This site on 4a-hydroxytetrahydrobiopterin dehydratase from Rhodobacterales asks a binder to match two kinds of chemistry. Its helices present hydrophobic side chains mixed with histidine and charged residues, while its loops offer polar side chains and exposed backbone. Burying a hydrophobic group is generally favorable, but a polar group stripped of water needs a new partner.

Target sequence: MTTTRCGHDTPTLSRSEAKAFMAARLPDWILSENGQSIERRFDVKGFAKAVYLCNLATYLADKSGHHPDLQLGWGYFSIRYTTHDADNGAGGLSVVDLHAAETFDQAIA

Starting binder, a 122-residue nanobody: EVQLLESGGGEVQPGGSLRLSCAASGFTLSGRINSWYRQAPGKQREWVSVIIDGSFLMYAESVKGRFTISRDNAKNTLYLQMSSLRAEDTAVYYCTSQTLGDRRRGPEDSYWGQGTLVTVKP

Modelled complex:
């Protein structure tokens, strides 16, 4: 039997599916208003801690191959996940984003 | 040669159970996104369930509580245990496997089986 090769089709999540998972396992993350991304913000002391979190996020992203958007400044770090090729390329929130967020939370615990 | 081979489909009465298997060869399922999809006659293909690592599992709302996805890494096989089957579950079920990497680095390998038919009698 020959294999079928298809384009990438990562499942997207409904707002209710995402909220249910996040309430149980990602309580510190916030779902965007359009339901397409999740984000966590950290208030930290100084700049060095923000850079530390950024470096950790970088390591985890390169290890998994799934990369967040990152913002930081003196006193804060923010990390956001979304899946650009979900929904046949239209983008949106996927199971990969939830998995990555949970992995990040476990790494900082 | 890369292959995903589904088996275990068939006819079943409402309320019955079936276990689908998807044996992978030519590559390793672990470390990948492994999913089940289904397509009923005349309908769009829909996602059913996904497993990423040993503890990250999700299900479509329509099957939650009735279906269980699992993966046996030693056998390189993905499973879908289906119970409390309904007529609406009648479909061709497809096993898939894709990488975790995002597509900013280009398309990733995405493999699909040929499908196995599940028929739940009315």
């Amino acid at each position: 039997m020959t294999t079928t090769r298809c384009g990438h089709d990562t499942p997207t999540l409904s707002r209710s599916e995402a909220k249910a998972f996040m309430a149980a396992r990602l309580p510190d993350w916030i779902l965007s208003e359009n339901g397409q991304s999740i984000e966590r913000r950290f208030d930290v002391k100084g700049f060095a801690k923000a850079v530390y979190l950024c470096n950790l996020a970088t390591y985890l992203a390169d290890k998994s191959g799934h990369h967040p958007d990152l913002q930081l400044g003196w006193g804060y770090f923010s990390i956001r996940y979304t899946t650009h090729d979900a929904d046949n390329g239209a983008g949106g929130l996927s199971v990969v984003d939830l998995h990555a967020a949970e992995t990040f939370d476990q790494a900082i615990a | 040669e890369v292959q995903l081979l589904e088996s275990g489909g068939g006819e079943v009465q409402p309320g019955g159970s079936l276990r689908l298997s998807c044996a992978a060869s030519g590559f390793t399922l672990s470390g990948r996104i492994n999913s089940w999809y289904r397509q009923a006659p005349g309908k769009q293909r829909e996602w059913v369930s996904v497993i990423i690592d040993g503890s990250f599992l999700m299900y479509a709302e329509s099957v939650k509580g009735r279906f269980t996805i699992s993966r046996d890494n030693a056998k390189n096989t993905l499973y879908l245990q289906m119970s409390s089957l309904r007529a609406e579950d009648t479909a061709v079920y497809y096993c898939t496997s894709q990488t975790l990497g995002d597509r900013r680095r280009g398309p990733e390998d995405s493999y699909w089986g040929q499908g196995t038919l599940v028929t739940v009698k009315p």

Numbering is sequential along each chain and follows no antibody scheme. Every structure and binding effect here is computed, not measured.

At the start, binder residues I33 in CDR1 and V50, I52, D53, F56 and M58 in CDR2 meet the helices. Q98 and D102 in CDR3, with several framework residues, meet the loops. Mutations are always in the binder, and each variant is compared with the reference, the best design so far.

## Variant 1: positions 53 and 98

With D to P at position 53 and Q to R at position 98, predicted affinity sinks below the reference. D53 hydrogen-bonds to target H99, and Q98 to target T10. The variant cannot be placed reliably on the target, so no new contacts explain the loss.

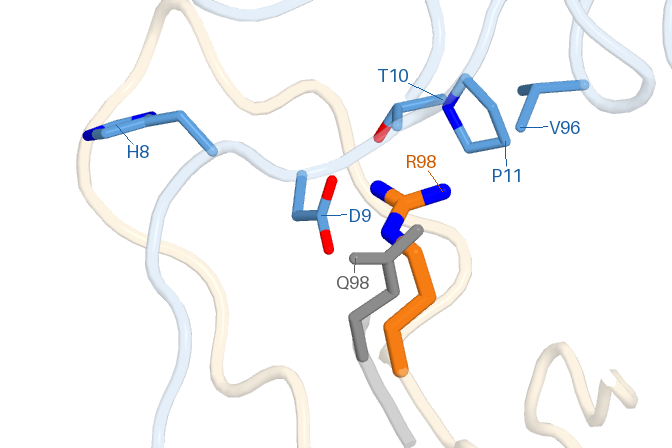
Q to R at position 98 near target D9, T10 and P11, with the old side chain gray, the new one orange and target residues blue. Each close-up shows one of several predicted models, with close polar atoms joined by dashes; the discussion ignores those that don't recur across predictions.

## Variant 2: positions 98 and 110

Binding-wise, the variant with Q to R at position 98 and S to Y at position 110 is predicted to be unchanged. Arginine keeps the hydrogen bond to target T10, which casts suspicion on the earlier proline. Y110 rests against target H8 and D9, but binder Y37 loses its bond to the D9 backbone.

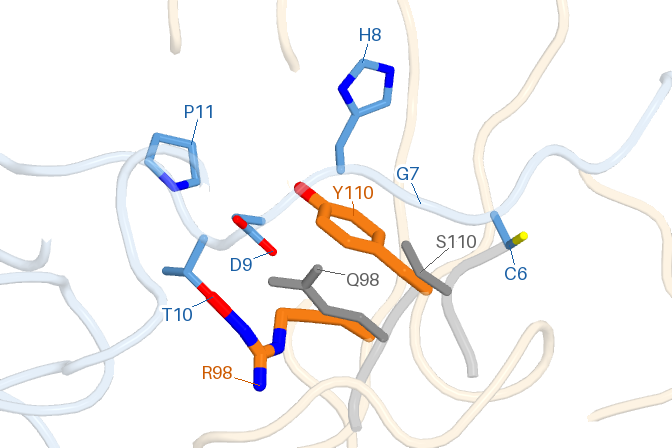
S to Y at position 110 and Q to R at position 98, beside target H8, D9 and T10.

## Variant 3: positions 103 and 104

For modelled binding, R to G at both positions 103 and 104 is inconsequential. Neither the arginines nor the glycines contact the target steadily, which probably explains why removing two charges matters so little.

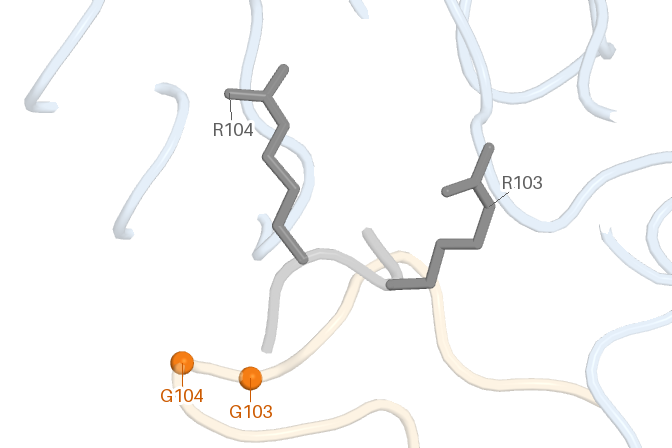
R to G at positions 103 and 104, with the old binder overlaid on the new pose.

## Variant 4: positions 100 and 101

With L to W at position 100 and G to A at position 101, computed affinity stays level. Tryptophan covers target S64, G65 and V96, a patch that leucine only grazes, while alanine finds no steady partner. Binder I52 and F56 lose contact with target V95, possibly cancelling any gain.

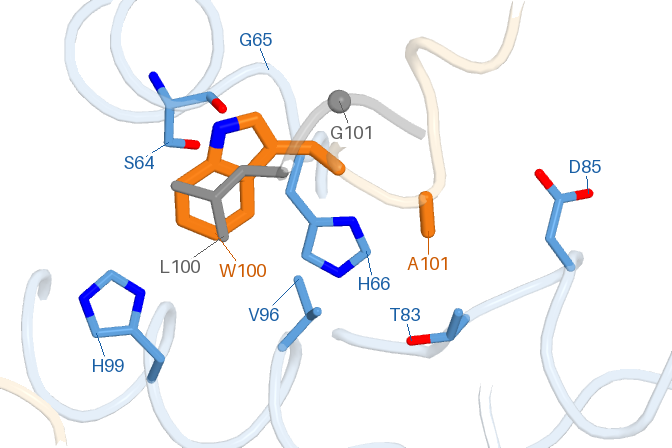
L to W at position 100 and G to A at position 101, near target S64, G65 and V96.

## Variant 5: positions 55 and 106

The variant with S to N at position 55 and G to K at position 106 has improved predicted binding and becomes the reference. Where serine only brushes target R25, N55 hydrogen-bonds to it through the binder backbone. K106 gains a glancing contact with target C6. The new bond may help, but neither mutation is tested alone.

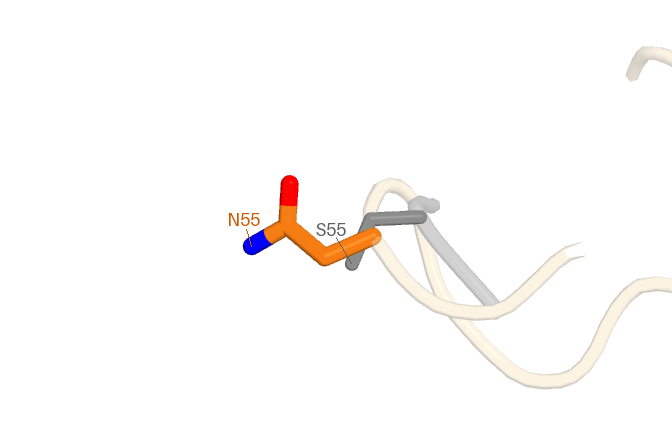
S to N at position 55, with no target residue near enough to draw.

## Variant 6: positions 52 and 103

I to N at position 52 with R to G at position 103 is predicted to be very harmful to binding. Isoleucine lies against target V95 and H99, whereas asparagine offers only a hydrogen bond to H99. The pose shifts, and binder D53 loses its own bond to that histidine. Since glycine at 103 is tolerated in variant 3, lost hydrophobic packing at 52 is the likelier cause.

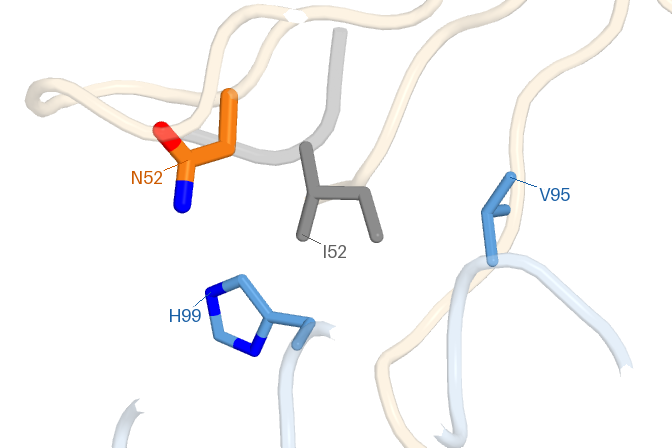
I to N at position 52, beside target V95 and H99.

## Variant 7: positions 33, 55 and 106

With I to M at position 33, N to S at position 55 and K to G at position 106, expected affinity matches the reference, which is retained. Methionine keeps target V96 and also reaches T10, perhaps offsetting the two reversions. Serine now makes the backbone bond to target R25, so that bond does not require asparagine.

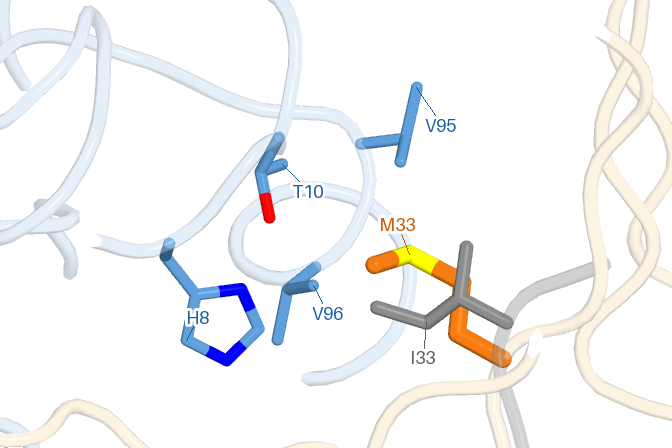
I to M at position 33, near target T10, V95 and V96.

## Variant 8: positions 56 and 57

The variant with F to T at position 56 and L to D at position 57 is severely impaired in predicted binding. The phenyl ring nestles among target F21, V95, L98 and H99, while T56 and D57 merely skim target R25. Binder D53 also loses its hydrogen bond. Threonine is probably too small and polar for this patch, although the added charge may contribute.

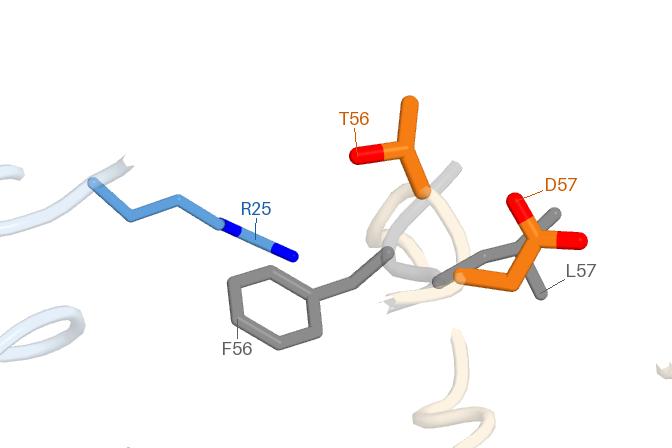
F to T at position 56 and L to D at position 57 near target R25, with the old binder overlaid on the new pose.

## Variant 9: positions 53, 55 and 110

D to P at position 53, N to D at position 55 and S to Y at position 110 together harm modelled binding. The bonds from 53 to target H99 and from 55 to target R25 vanish, and tyrosine makes only light contacts. Proline lacks a polar side chain and restricts the backbone, so it plausibly disturbs this part of CDR2.

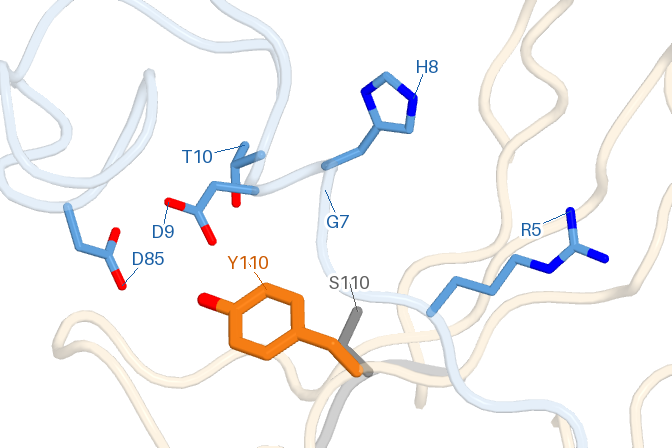
S to Y at position 110, near target H8, D9 and T10.

## Variant 10: positions 56 and 101

With F to Y at position 56 and G to Y at position 101, predicted affinity falls below the reference. In a shifted pose, Y56 hydrogen-bonds to target E102 but leaves target F21, V95 and L98, while Y101 leans on target G65. The polar bond seems a poor exchange for hydrophobic burial, though either mutation could drive the shift.

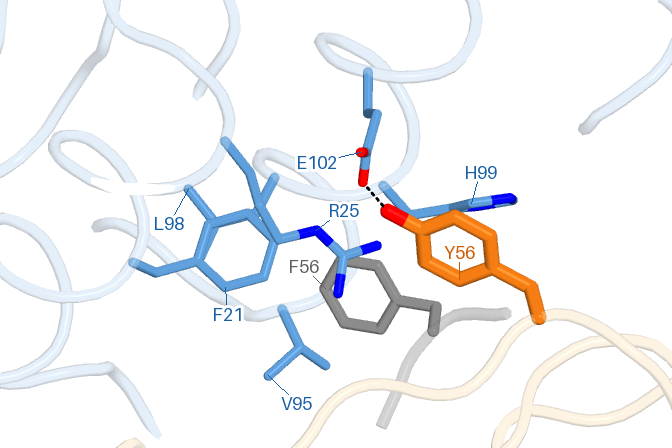
F to Y at position 56, among target F21, V95, L98, H99 and E102.

## Variant 11: positions 100, 103 and 104

The variant with L to Q at position 100, R to H at position 103 and R to E at position 104 is essentially unchanged in computed binding. Faint contacts become firmer, with Q100 on target V96 and H103 on target H67, though E104 has no steady partner. Binder R105 gains a salt bridge to target D85. These gains may only repay the cost of shedding water.

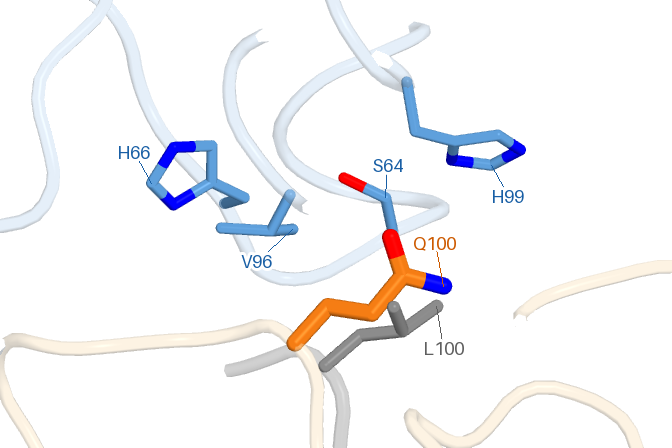
L to Q at position 100, near target S64, H66 and V96.

## Variant 12: positions 35 and 111

S to R at position 35 with Y to N at position 111 is very damaging to predicted binding. In the reference, S35 lies just within reach of target P11, and Y111 rests on target T4. No reliable pose emerges for the variant, so crowding by arginine and loss of the aromatic contact remain guesses.

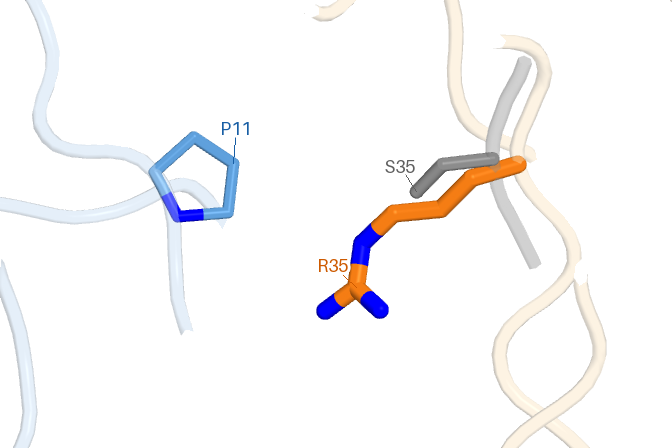
S to R at position 35, beside target P11.

## Variant 13: positions 53 and 102

With D to Y at both positions 53 and 102, expected affinity drops. Y53 touches target H99 without the former hydrogen bond. D102 bonds to target G65 and H67, whereas Y102 simply lies against target H66, T83 and D85. Aromatic bulk apparently substitutes poorly for these polar links, though the two effects cannot be separated.

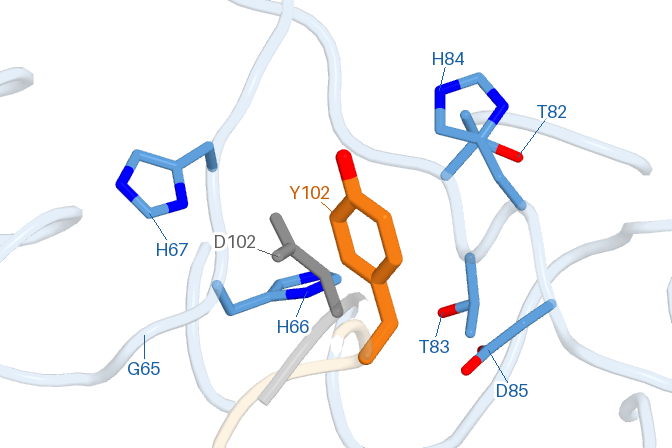
D to Y at position 102, near target G65, H66, H67, T83 and D85.

## Variant 14: positions 33, 55 and 110

The variant with I to L at position 33, N to D at position 55 and S to Q at position 110 is predicted to bind better and becomes the reference. Position 33 moves from target V96 to V95. D55 keeps the backbone bond to target R25 and brings a complementary charge nearby. Q110, longer than serine, packs against target H8 and bonds to the D9 backbone. Any of the three may contribute.

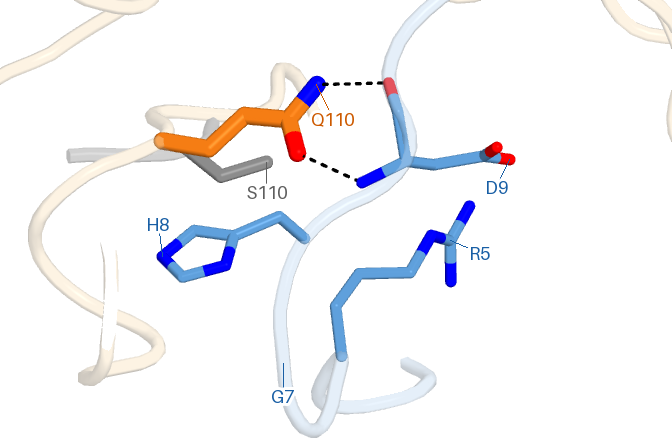
S to Q at position 110, beside target H8 and D9.

## Variant 15: positions 52 and 53

For computed binding, I to T at position 52 with D to Q at position 53 is very harmful. Threonine keeps contact with target H99 and adds a hydrogen bond, but Q53 loses hold of that histidine. Bonds to target R25 and T12 also disappear, suggesting that the disturbance spreads.

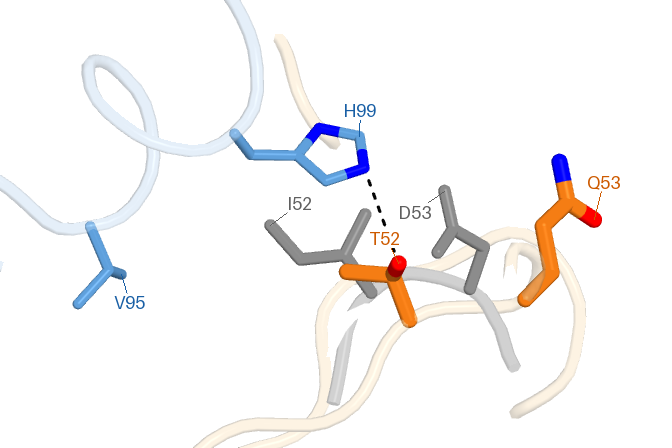
I to T at position 52 and D to Q at position 53, beside target V95 and H99.

## Variant 16: positions 33 and 52

With L to I at position 33 and I to E at position 52, predicted affinity sinks far below the reference. The old residues contact target V95 and H99 respectively, and the variant has no dependable pose. Earlier references carry isoleucine at 33, so a charge at 52 beside hydrophobic surface is the more plausible problem.

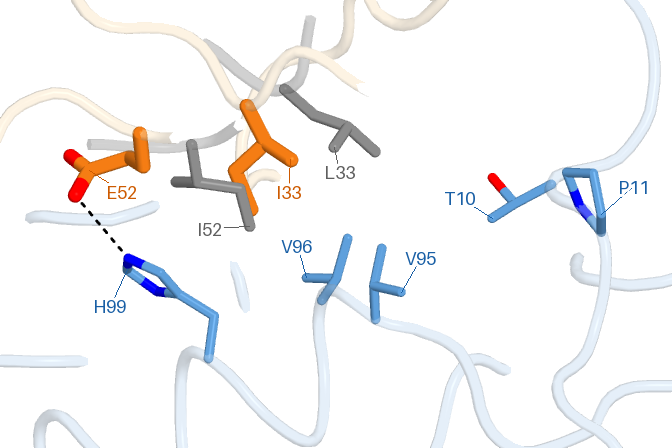
L to I at position 33 and I to E at position 52, near target V95, V96 and H99.

## Variant 17: positions 57 and 105

Binding-wise, the variant with L to I at position 57 and R to S at position 105 is modelled as improved, and it becomes the reference. Local contacts do not explain this: I57 has no steady partner, and S105 gives up a backbone bond to target H8. Binder R104 gains a backbone bond to target D85, so CDR3 may settle more favorably.

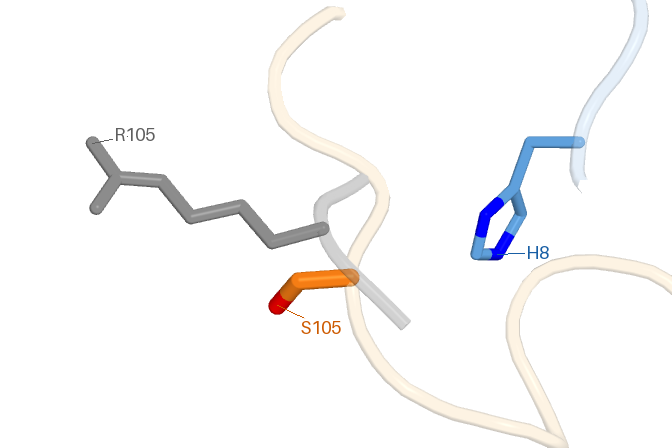
R to S at position 105, beside target H8.

## Variant 18: positions 52, 56 and 106

I to L at position 52, F to H at position 56 and K to W at position 106 together greatly harm predicted binding. Leucine still meets target H99, but H56 exchanges target L98 for a hydrogen bond to target E102, and W106 loses the backbone bond to target H8. As in variant 10, the pose shifts with a more polar ring at 56, though all three mutations may matter.

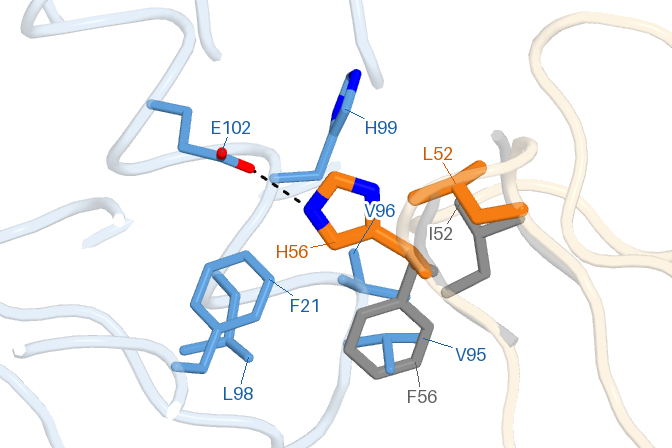
F to H at position 56 and I to L at position 52 near target F21, L98, H99 and E102, with the old binder overlaid on the new pose.

## What the target asks of a binder

The best design is variant 17, predicted to bind far better than the start, with moderate confidence in its interface. It carries the new residues L33, D55, I57, S105, K106 and Q110.

Final sequence: EVQLLESGGGEVQPGGSLRLSCAASGFTLSGRLNSWYRQAPGKQREWVSVIIDGDFIMYAESVKGRFTISRDNAKNTLYLQMSSLRAEDTAVYYCTSQTLGDRRSKPEDQYWGQGTLVTVKP

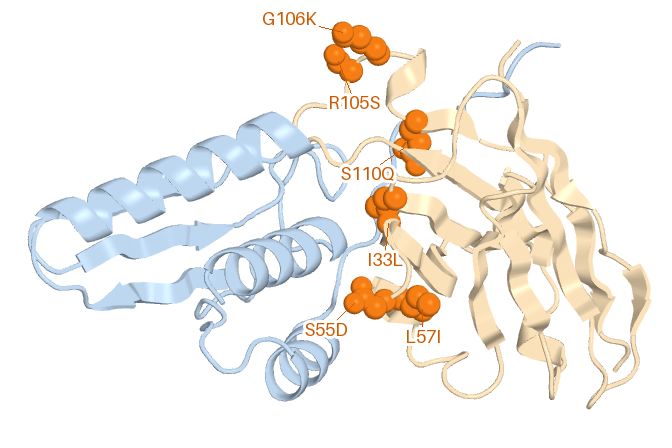
The final complex, with the target pale blue, the binder pale orange and side chains that differ from the start as orange spheres.

On the helical side, the predictions favor hydrophobic binder residues L33, V50, I52, F56 and M58 over the patch formed by target L13, F21, V95, L98 and H99. At its edge, D53 bonds to target H99 and the backbone at 55 to target R25. Along the loops, they favor hydrogen-bonding partners such as Y37, W47, Q98 and Q110, and the final model adds salt bridges from R45 to target D9 and from R104 to target D85.

The predictions disfavor polar or charged residues at 52, smaller or more polar ones at 56, and loss of aspartate at 53. Every variant altering one of these positions fares worse, although each carries more than one mutation. Extra aromatic bulk in CDR3 brings no predicted gain. The favored designs keep I52, D53 and F56 intact and refine the contacts around them.